Mutating a minibinder against a bacterial mercuric ion scavenger protein

The target was a bacterial mercuric ion scavenger protein, with the sequence: MAIILKLDGLHCSNCVKSVEKALHEVAGVESVSVSLEPQQAVIEGNPDPKALIDAVDEMGFEATLS

The starting minibinder had the sequence: NNEEEEGLSASARLRRRIRRLLYRLLNRIIAILLRRGFSEREVNRLYALVEAAIDRRDFRRAFRIARDTIDRHLPDENFDRDIRTIERALRAQ

A model of the two together, with the target as the first chain:
């Protein structure tokens, strides 16, 4: 149901917004919530987890499945 | 961008690589600026300027903004590897 990505390197609000936008654009994503403490994204829907990790990588950050 | 339906051209793959490299450089600059006491407002303005250039595919402008920031505020930090990698990618374009 929810996919949780552990994120690394997010320090500013524009970074958070850019990651949220990139994750929202992945097929199967219904909602995204990015937090800074802990640094993670909670994704609802039925996306491919690899596509989520790739989307974060495209923004210059690292993500791992939790 | 919905152009990933089939294999990307060599130039499209290079543009995606340049974009990723520029974001990695920007994110590293932002992290260091914040550790040195720059405000969130200052780093968000920098992020927005570089991102706007990237979105217009003006990668040389994005790179110049990042380099100018390094030269002005971070002259004692080592970005040589990042810079050389991006320069090579831009030259191949």
């Amino acid at each position: 149901m929810a996919i949780i990505l552990k994120l690394d390197g997010l320090h500013c609000s524009n970074c958070v917004k850019s990651v949220e936008k990139a994750l929202h654009e992945v097929a199967g994503v219904e909602s995204v919530s990015v937090s800074l403490e802990p640094q993670q994204a909670v994704i609802e829907g039925n996306p491919d987890p690899k596509a989520l990790i790739d989307a974060v990588d495209e923004m210059g950050f690292e993500a791992t499945l939790s | 961008n919905n152009e990933e339906e089939e294999g990307l051209s060599a130039s499209a793959r290079l543009r995606r690589r340049i974009r990723r490299l520029l974001y990695r450089l920007l994110n590293r600059i932002i992290a260091i600026l914040l550790r040195r006491g720059f405000s969130e407002r200052e780093v968000n303005r920098l992020y927005a300027l570089v991102e706007a250039a990237i979105d217009r595919r003006d990668f040389r402008r994005a790179f110049r903004i990042a380099r100018d920031t390094i030269d002005r505020h971070l002259p004692d930090e080592n970005f040589d590897r990042d810079i050389r990698t991006i320069e090579r990618a831009l030259r191949a374009q």

All structures and binding effects described here were predicted by computer, and none was measured.

The first design changed the binder's arginine 19 to methionine and alanine 31 to leucine, both in helix 2. It was predicted to bind far more loosely than the starting sequence, which remained the incumbent. Arg19 had hydrogen-bonded to the backbone of the target's Glu58, and Ala31 had rested against the target's His11. Methionine cannot donate that bond and leucine needs more room, but no reliable pose emerged to show which mattered.

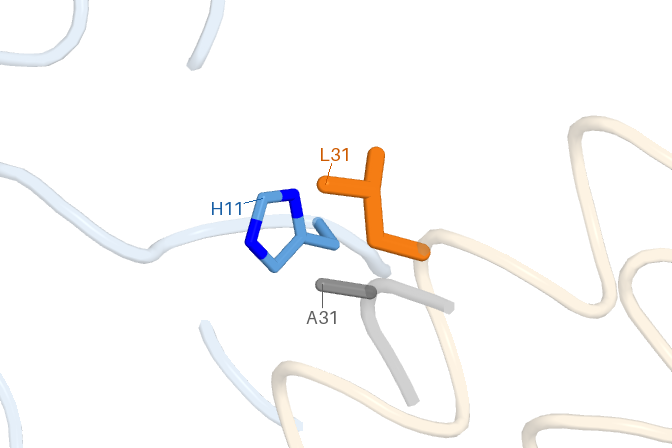
Alanine 31 to leucine near the target's His11, with the old side chain in gray, the new in orange and target residues in blue. Here and below, any dashes link polar atoms that lie close in one sampled model; only those that persist from model to model count as bonds in the text.

Changing tyrosine 47 to glutamine and glutamate 51 to lysine, in helix 3, seemed to hurt predicted binding. Tyr47 had lain against the target's Asn14, Cys15 and Ser18, and both original side chains had hydrogen-bonded to Ser18. Gln47 only grazed the surface, and Lys51 found no lasting partner. The binder's Glu40 gained contact with the target's Cys12, but its Asn44 lost hydrogen bonds, suggesting that the disturbance spread along the helix.

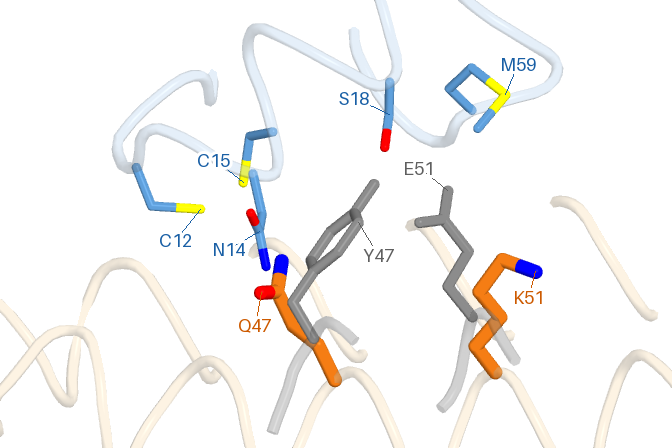
Tyrosine 47 to glutamine and glutamate 51 to lysine, near the target's Asn14, Cys15 and Ser18.

Carrying tyrosine 23 to lysine and alanine 31 to phenylalanine, the binder formed a far weaker predicted interaction than the incumbent. Tyr23, in helix 2, had covered the target's Met59, a favorable pairing of aromatic ring and hydrophobic side chain. A charge there, or a bulky ring beside the target's His11, could have been disruptive, though the pose was too uncertain to tell.

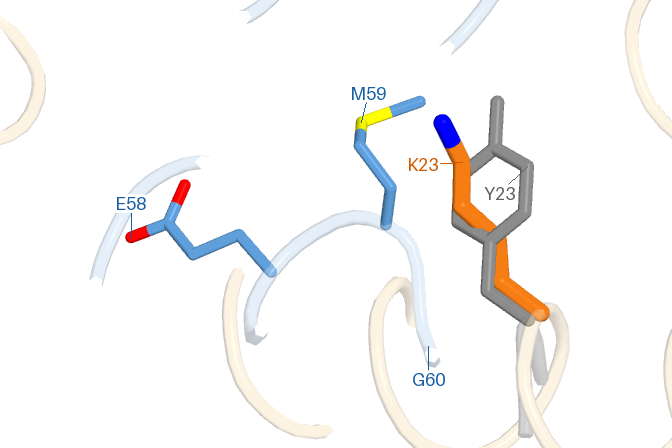
Tyrosine 23 to lysine, near the target's Glu58, Met59 and Gly60.

When the binder took on arginine 19 to glutamine and glutamate 40 to aspartate, the predicted result was a loss of binding. Gln19 merely brushed the target's Glu58. In helix 3, Glu40 had hydrogen-bonded to both the side chain and backbone of the target's Ser13, whereas Asp40 kept only the side-chain bond. Both replacements were shorter and may have lacked reach. The binder also lost Arg20's salt bridge to Glu58 and Asn27's bond to the target's Gly60 backbone.

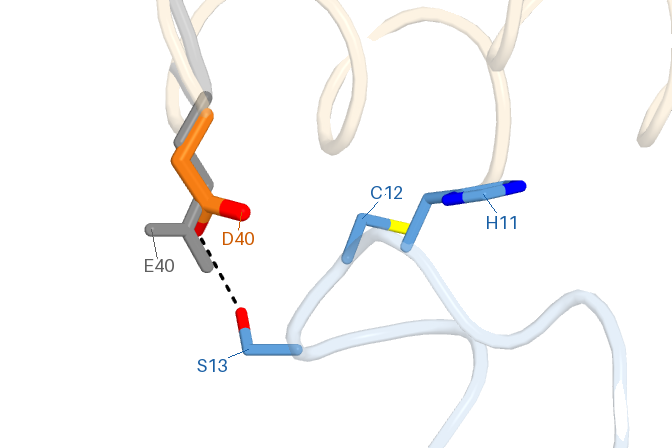
Glutamate 40 to aspartate, near the target's Cys12 and Ser13.

With arginine 24 to threonine and asparagine 44 to threonine, the binder was expected to hold the target far more loosely. Thr24, in helix 2, gave up arginine's salt bridge to the target's Asp57, and Arg20's bridge to Glu58 vanished too. In helix 3, Thr44 still touched the target's Asn14 but lost the hydrogen bonds Asn44 had made with Ser13 and Asn14. A hydroxyl was apparently a poor substitute for an amide, which both donates and accepts.

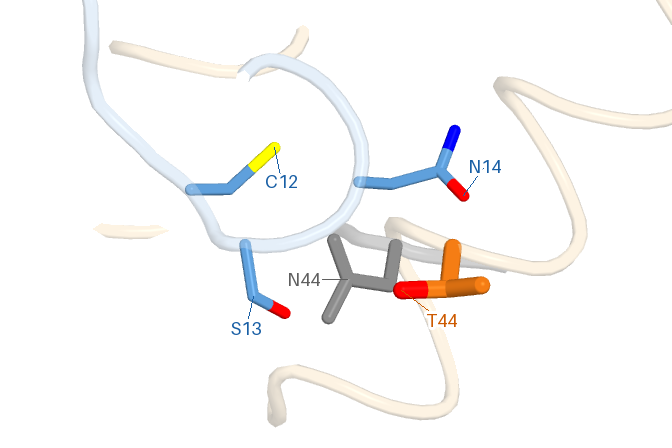
Asparagine 44 to threonine, near the target's Ser13 and Asn14.

The pairing of arginine 24 to alanine with alanine 31 to isoleucine appeared to hurt modelled binding. Ile31 stayed against the target's His11, which also gained contacts from the binder's Asn27, Ile30 and Tyr47, so a larger residue could fit here. However, Ala24 could not bridge to the target's Asp57, and Arg20 again released Glu58. The lost charge pairs probably outweighed the gains.

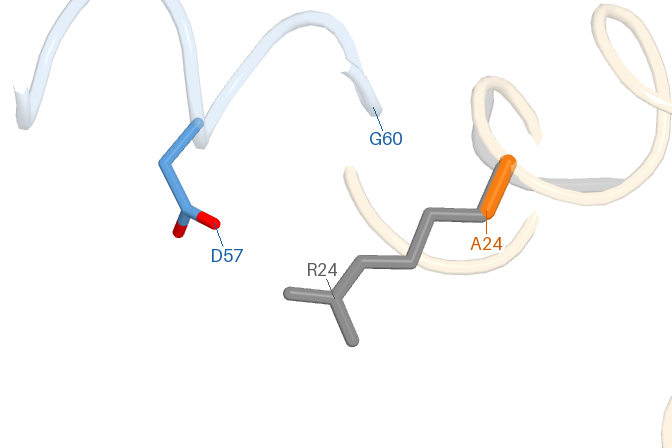
Arginine 24 to alanine, near the target's Asp57 and Gly60.

Bearing asparagine 44 to alanine and tyrosine 47 to aspartate, the binder made a much weaker computed interaction than the incumbent. Ala44 no longer engaged the target. Asp47 hydrogen-bonded to the target's Asn14 but supplied none of the ring's packing, and the binder's Glu51 let go of Ser18. The new bond seemingly could not repay these losses.

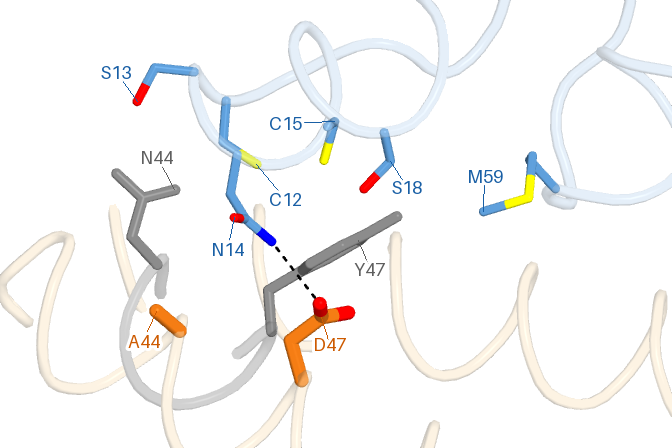
Asparagine 44 to alanine and tyrosine 47 to aspartate, near the target's Ser13, Asn14 and Cys15.

Introducing tyrosine 47 to asparagine and glutamate 51 to tryptophan brought a large predicted loss of binding. Trp51 exchanged glutamate's hydrogen bond for packing against the target's Ser18 and Met59. Asn47 scarcely reached the target's Asn14, and the binder's Asn44 lost its bond to that residue's backbone. A ring at 51 apparently did not make up for one removed at 47.

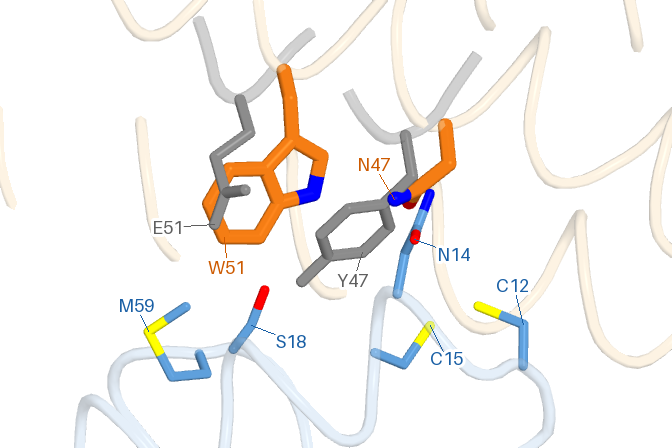
Tyrosine 47 to asparagine and glutamate 51 to tryptophan, near the target's Asn14, Ser18 and Met59.

As for arginine 16 to asparagine with glutamate 40 to aspartate, this design was predicted to bind much more loosely. Arg16, in helix 2, had formed a salt bridge with the target's Glu58, which short, neutral asparagine could not reproduce. Asp40 this time made no steady contact, so both ends of the interface lost a hold.

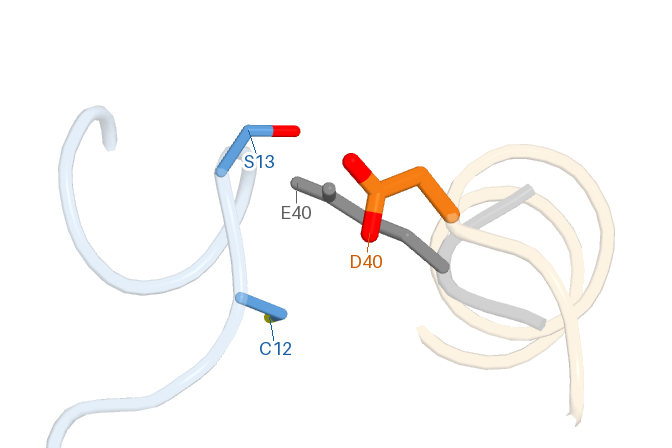
Glutamate 40 to aspartate, near the target's Cys12 and Ser13.

Mutating arginine 16 to lysine and tyrosine 23 to aspartate seemed to hurt predicted binding severely. No dependable pose was found, leaving the cause open. Lysine preserved the charge that had paired with the target's Glu58, but aspartate removed the ring over Met59 and may have been repelled by the acidic surface nearby.

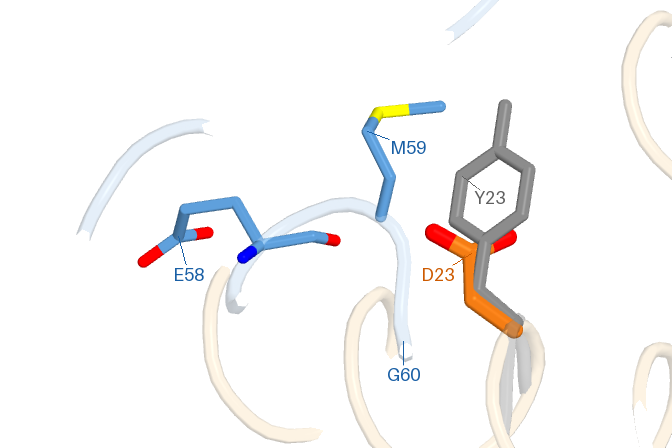
Tyrosine 23 to aspartate near the target's Glu58 and Met59, with the variant laid onto the earlier design's pose.

With arginine 16 to leucine and glutamate 40 to aspartate, the modelled interaction was far weaker than the incumbent's. Asp40 kept a hydrogen bond to the target's Ser13, but Leu16 left the target's Glu58, as did Arg20's salt bridge. That acid probably needed a positive partner rather than a hydrophobic one.

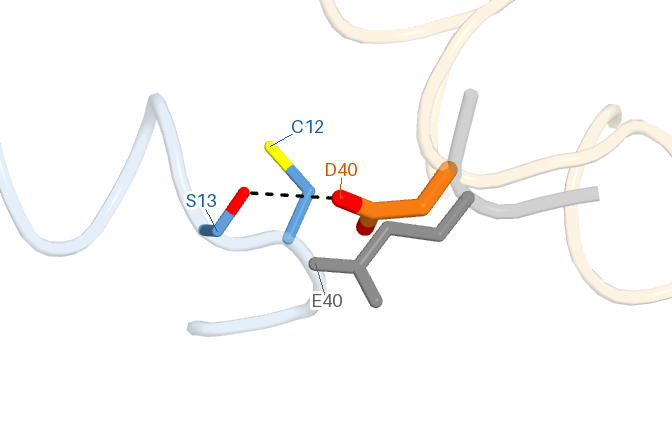
Glutamate 40 to aspartate, shown with the target's Cys12 and Ser13.

Adopting alanine 31 to proline and glutamate 40 to lysine led to a steep drop in predicted binding. Pro31 still met the target's His11, although proline tends to strain a helix. Lys40, unable to accept hydrogen bonds as a carboxylate does, lost the target's Ser13. The binder's Asn44 gained a bond to the Ser13 backbone, apparently too little to compensate.

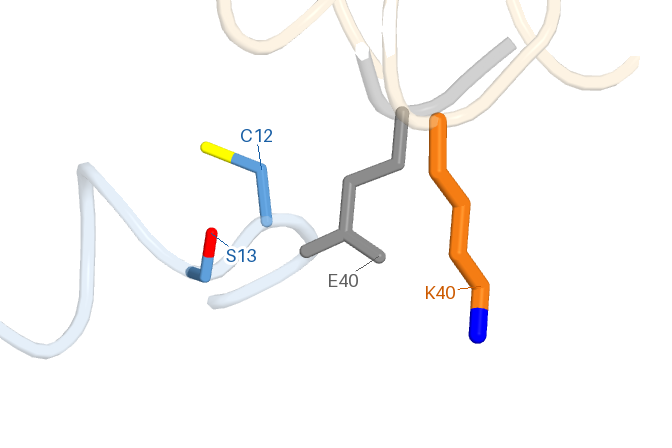
Glutamate 40 to lysine, near the target's Cys12 and Ser13.

Given asparagine 1 to serine and tyrosine 47 to histidine, the binder was predicted to bind more tightly, and this design became the incumbent. At the binder's N-terminus, previously unengaged, the backbone of Ser1 hydrogen-bonded to the target's Asp54. His47 gave up the target's Ser18 but stayed against Asn14 and Cys15. Unlike glutamine, aspartate or asparagine, histidine retained a flat ring, which may have suited this patch. Either mutation could have supplied the gain.

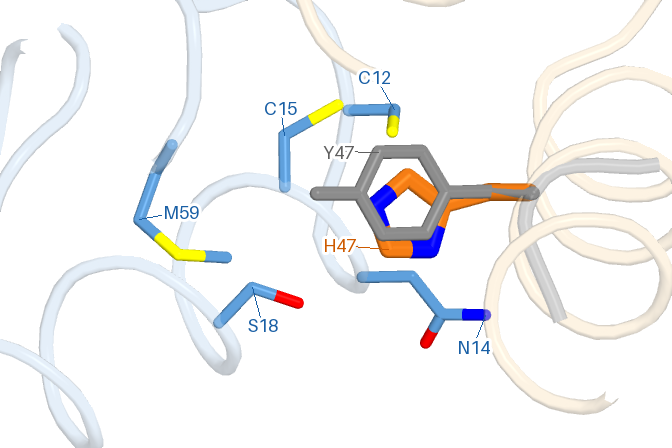
Tyrosine 47 to histidine, near the target's Asn14, Cys15 and Ser18.

Adding glutamate 3 to alanine and leucine 34 to alanine seemed to help predicted binding further, and both were carried forward in a new incumbent. Position 3, in helix 1, had no steady target contact either way. Ala34, in helix 2, largely withdrew from the target's His11. Meanwhile the binder's Ile30 reached the target's Cys15, Asn44 bonded to the Ser13 backbone, and Arg19 recovered its bond to the Glu58 backbone. Trimming leucine may have let the helices settle, though neither mutation was tried alone.

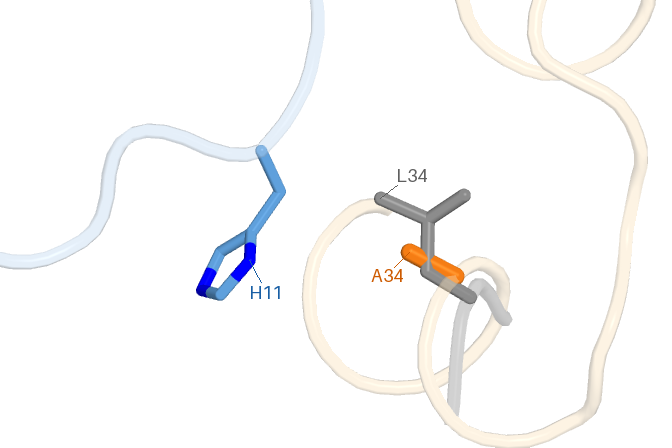
Leucine 34 to alanine, near the target's His11.

Carrying glutamate 4 to alanine and isoleucine 29 to valine, the binder formed a predicted interaction that roughly matched the incumbent's, and neither mutation was kept. These positions, in helices 1 and 2, had no lasting target contact before or after, which likely explained the indifference.

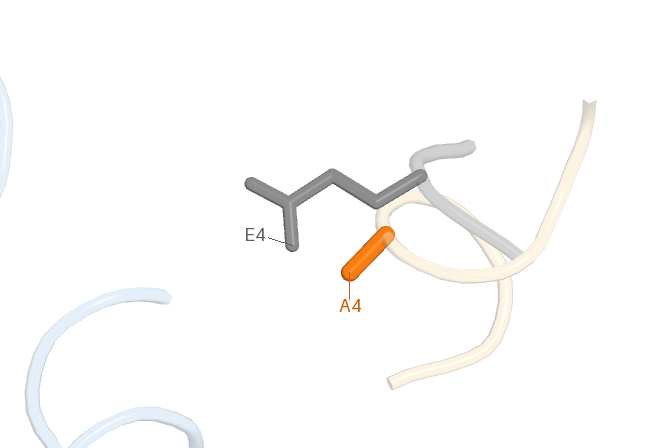
Glutamate 4 to alanine, with no target residue close enough to draw.

Taking on asparagine 27 to isoleucine and asparagine 44 to glutamine produced a large loss of computed binding. Asn27, in helix 2, had hydrogen-bonded to the backbone of the target's Met59 and Gly60, whereas Ile27 could only lean on Gly60 and Phe61. Gln44 kept a bond to the target's Ser13 side chain but lost those involving backbone atoms, suggesting that the amide's reach mattered. The binder's Arg20 also left Glu58, and its Ile30 left Cys12.

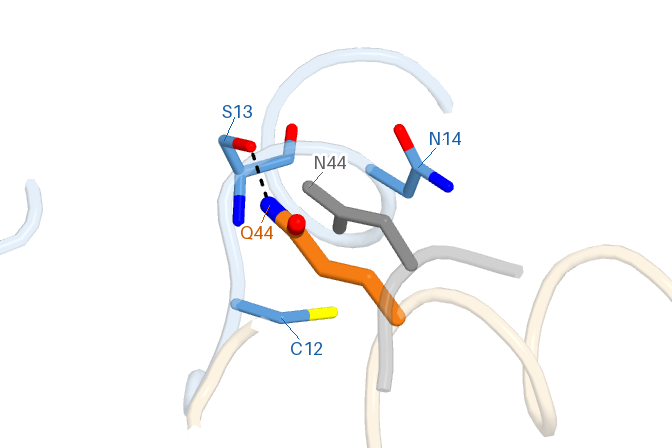
Asparagine 44 to glutamine, near the target's Cys12, Ser13 and Asn14.

With glutamate 4 to alanine and aspartate 55 to asparagine, the binder was expected to bind about as well as the incumbent, which stayed in place. Neither position 4 nor position 55, in helix 3, engaged the target in either form, so these charges appeared dispensable.

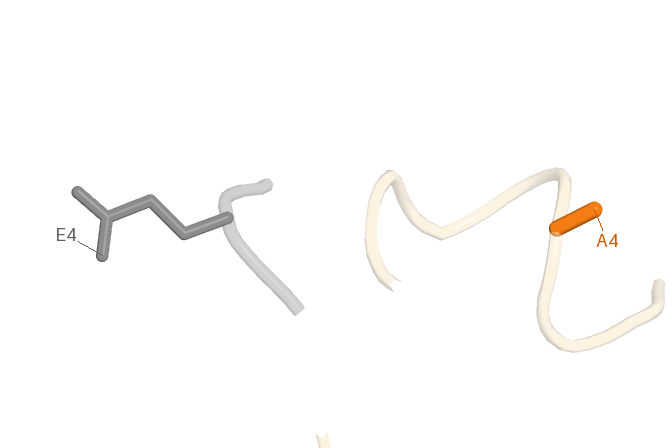
Glutamate 4 to alanine, with the old binder laid onto the new pose and no target residue near enough to draw.

The combination of arginine 19 to alanine and glutamate 40 to arginine appeared to hurt predicted binding greatly. Ala19 lost the bond to the target's Glu58 backbone, and Arg40, like lysine before it, failed to hold the target's Ser13. The binder's Ile30 also slipped off Cys15. Both original side chains had probably helped to position their helices.

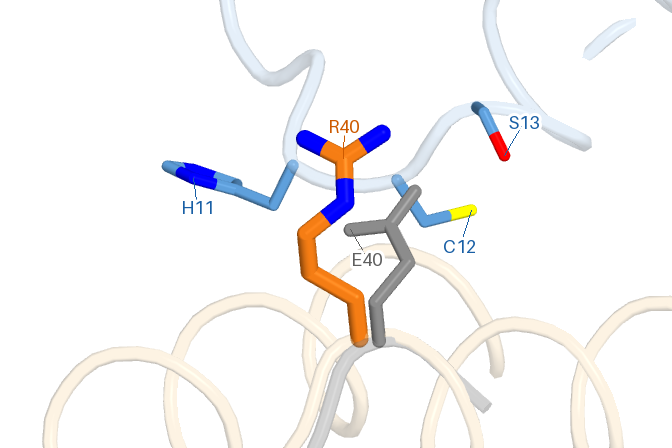
Glutamate 40 to arginine, near the target's His11, Cys12 and Ser13.

The best design overall carried asparagine 1 to serine, glutamate 3 to alanine, leucine 34 to alanine and tyrosine 47 to histidine. It was predicted to bind far better than the start, with a confidently modelled interface, although Ser1's bond to the target's Asp54 did not persist.

Its sequence was: SNAEEEGLSASARLRRRIRRLLYRLLNRIIAILARRGFSEREVNRLHALVEAAIDRRDFRRAFRIARDTIDRHLPDENFDRDIRTIERALRAQ

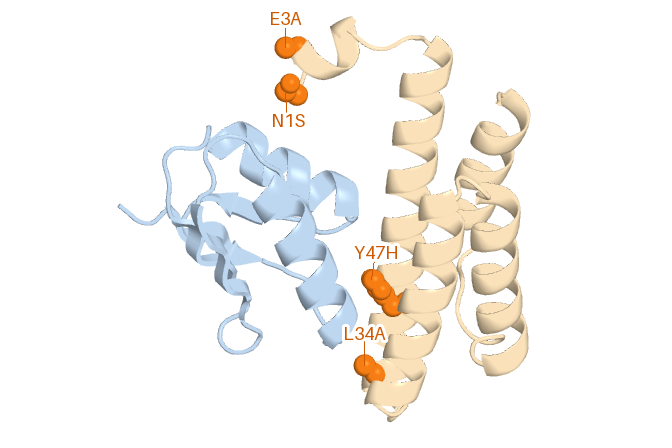
The final complex, with the target in pale blue, the binder in pale orange and side chains differing from the start as orange spheres.

Because mutations came in pairs, the preferences at single positions remained inferences. On helix 2, the predictions favored arginines at 16, 19, 20 and 24 facing the target's Asp57 and Glu58, tyrosine at 23 over Met59, and asparagine at 27 bonding to the Met59 and Gly60 backbone. Ile30 covered the target's Cys12 and Cys15, and small residues at 31 and 34 suited the region by His11. On helix 3, they favored glutamate at 40 and asparagine at 44 for the target's Ser13 and Asn14, a compact ring at 47 against Cys12, Asn14 and Cys15, and glutamate at 51 for Ser18. They disfavored removing the arginines, placing a charge at 23, shortening or reversing the acid at 40, replacing either interface asparagine, and losing the ring at 47.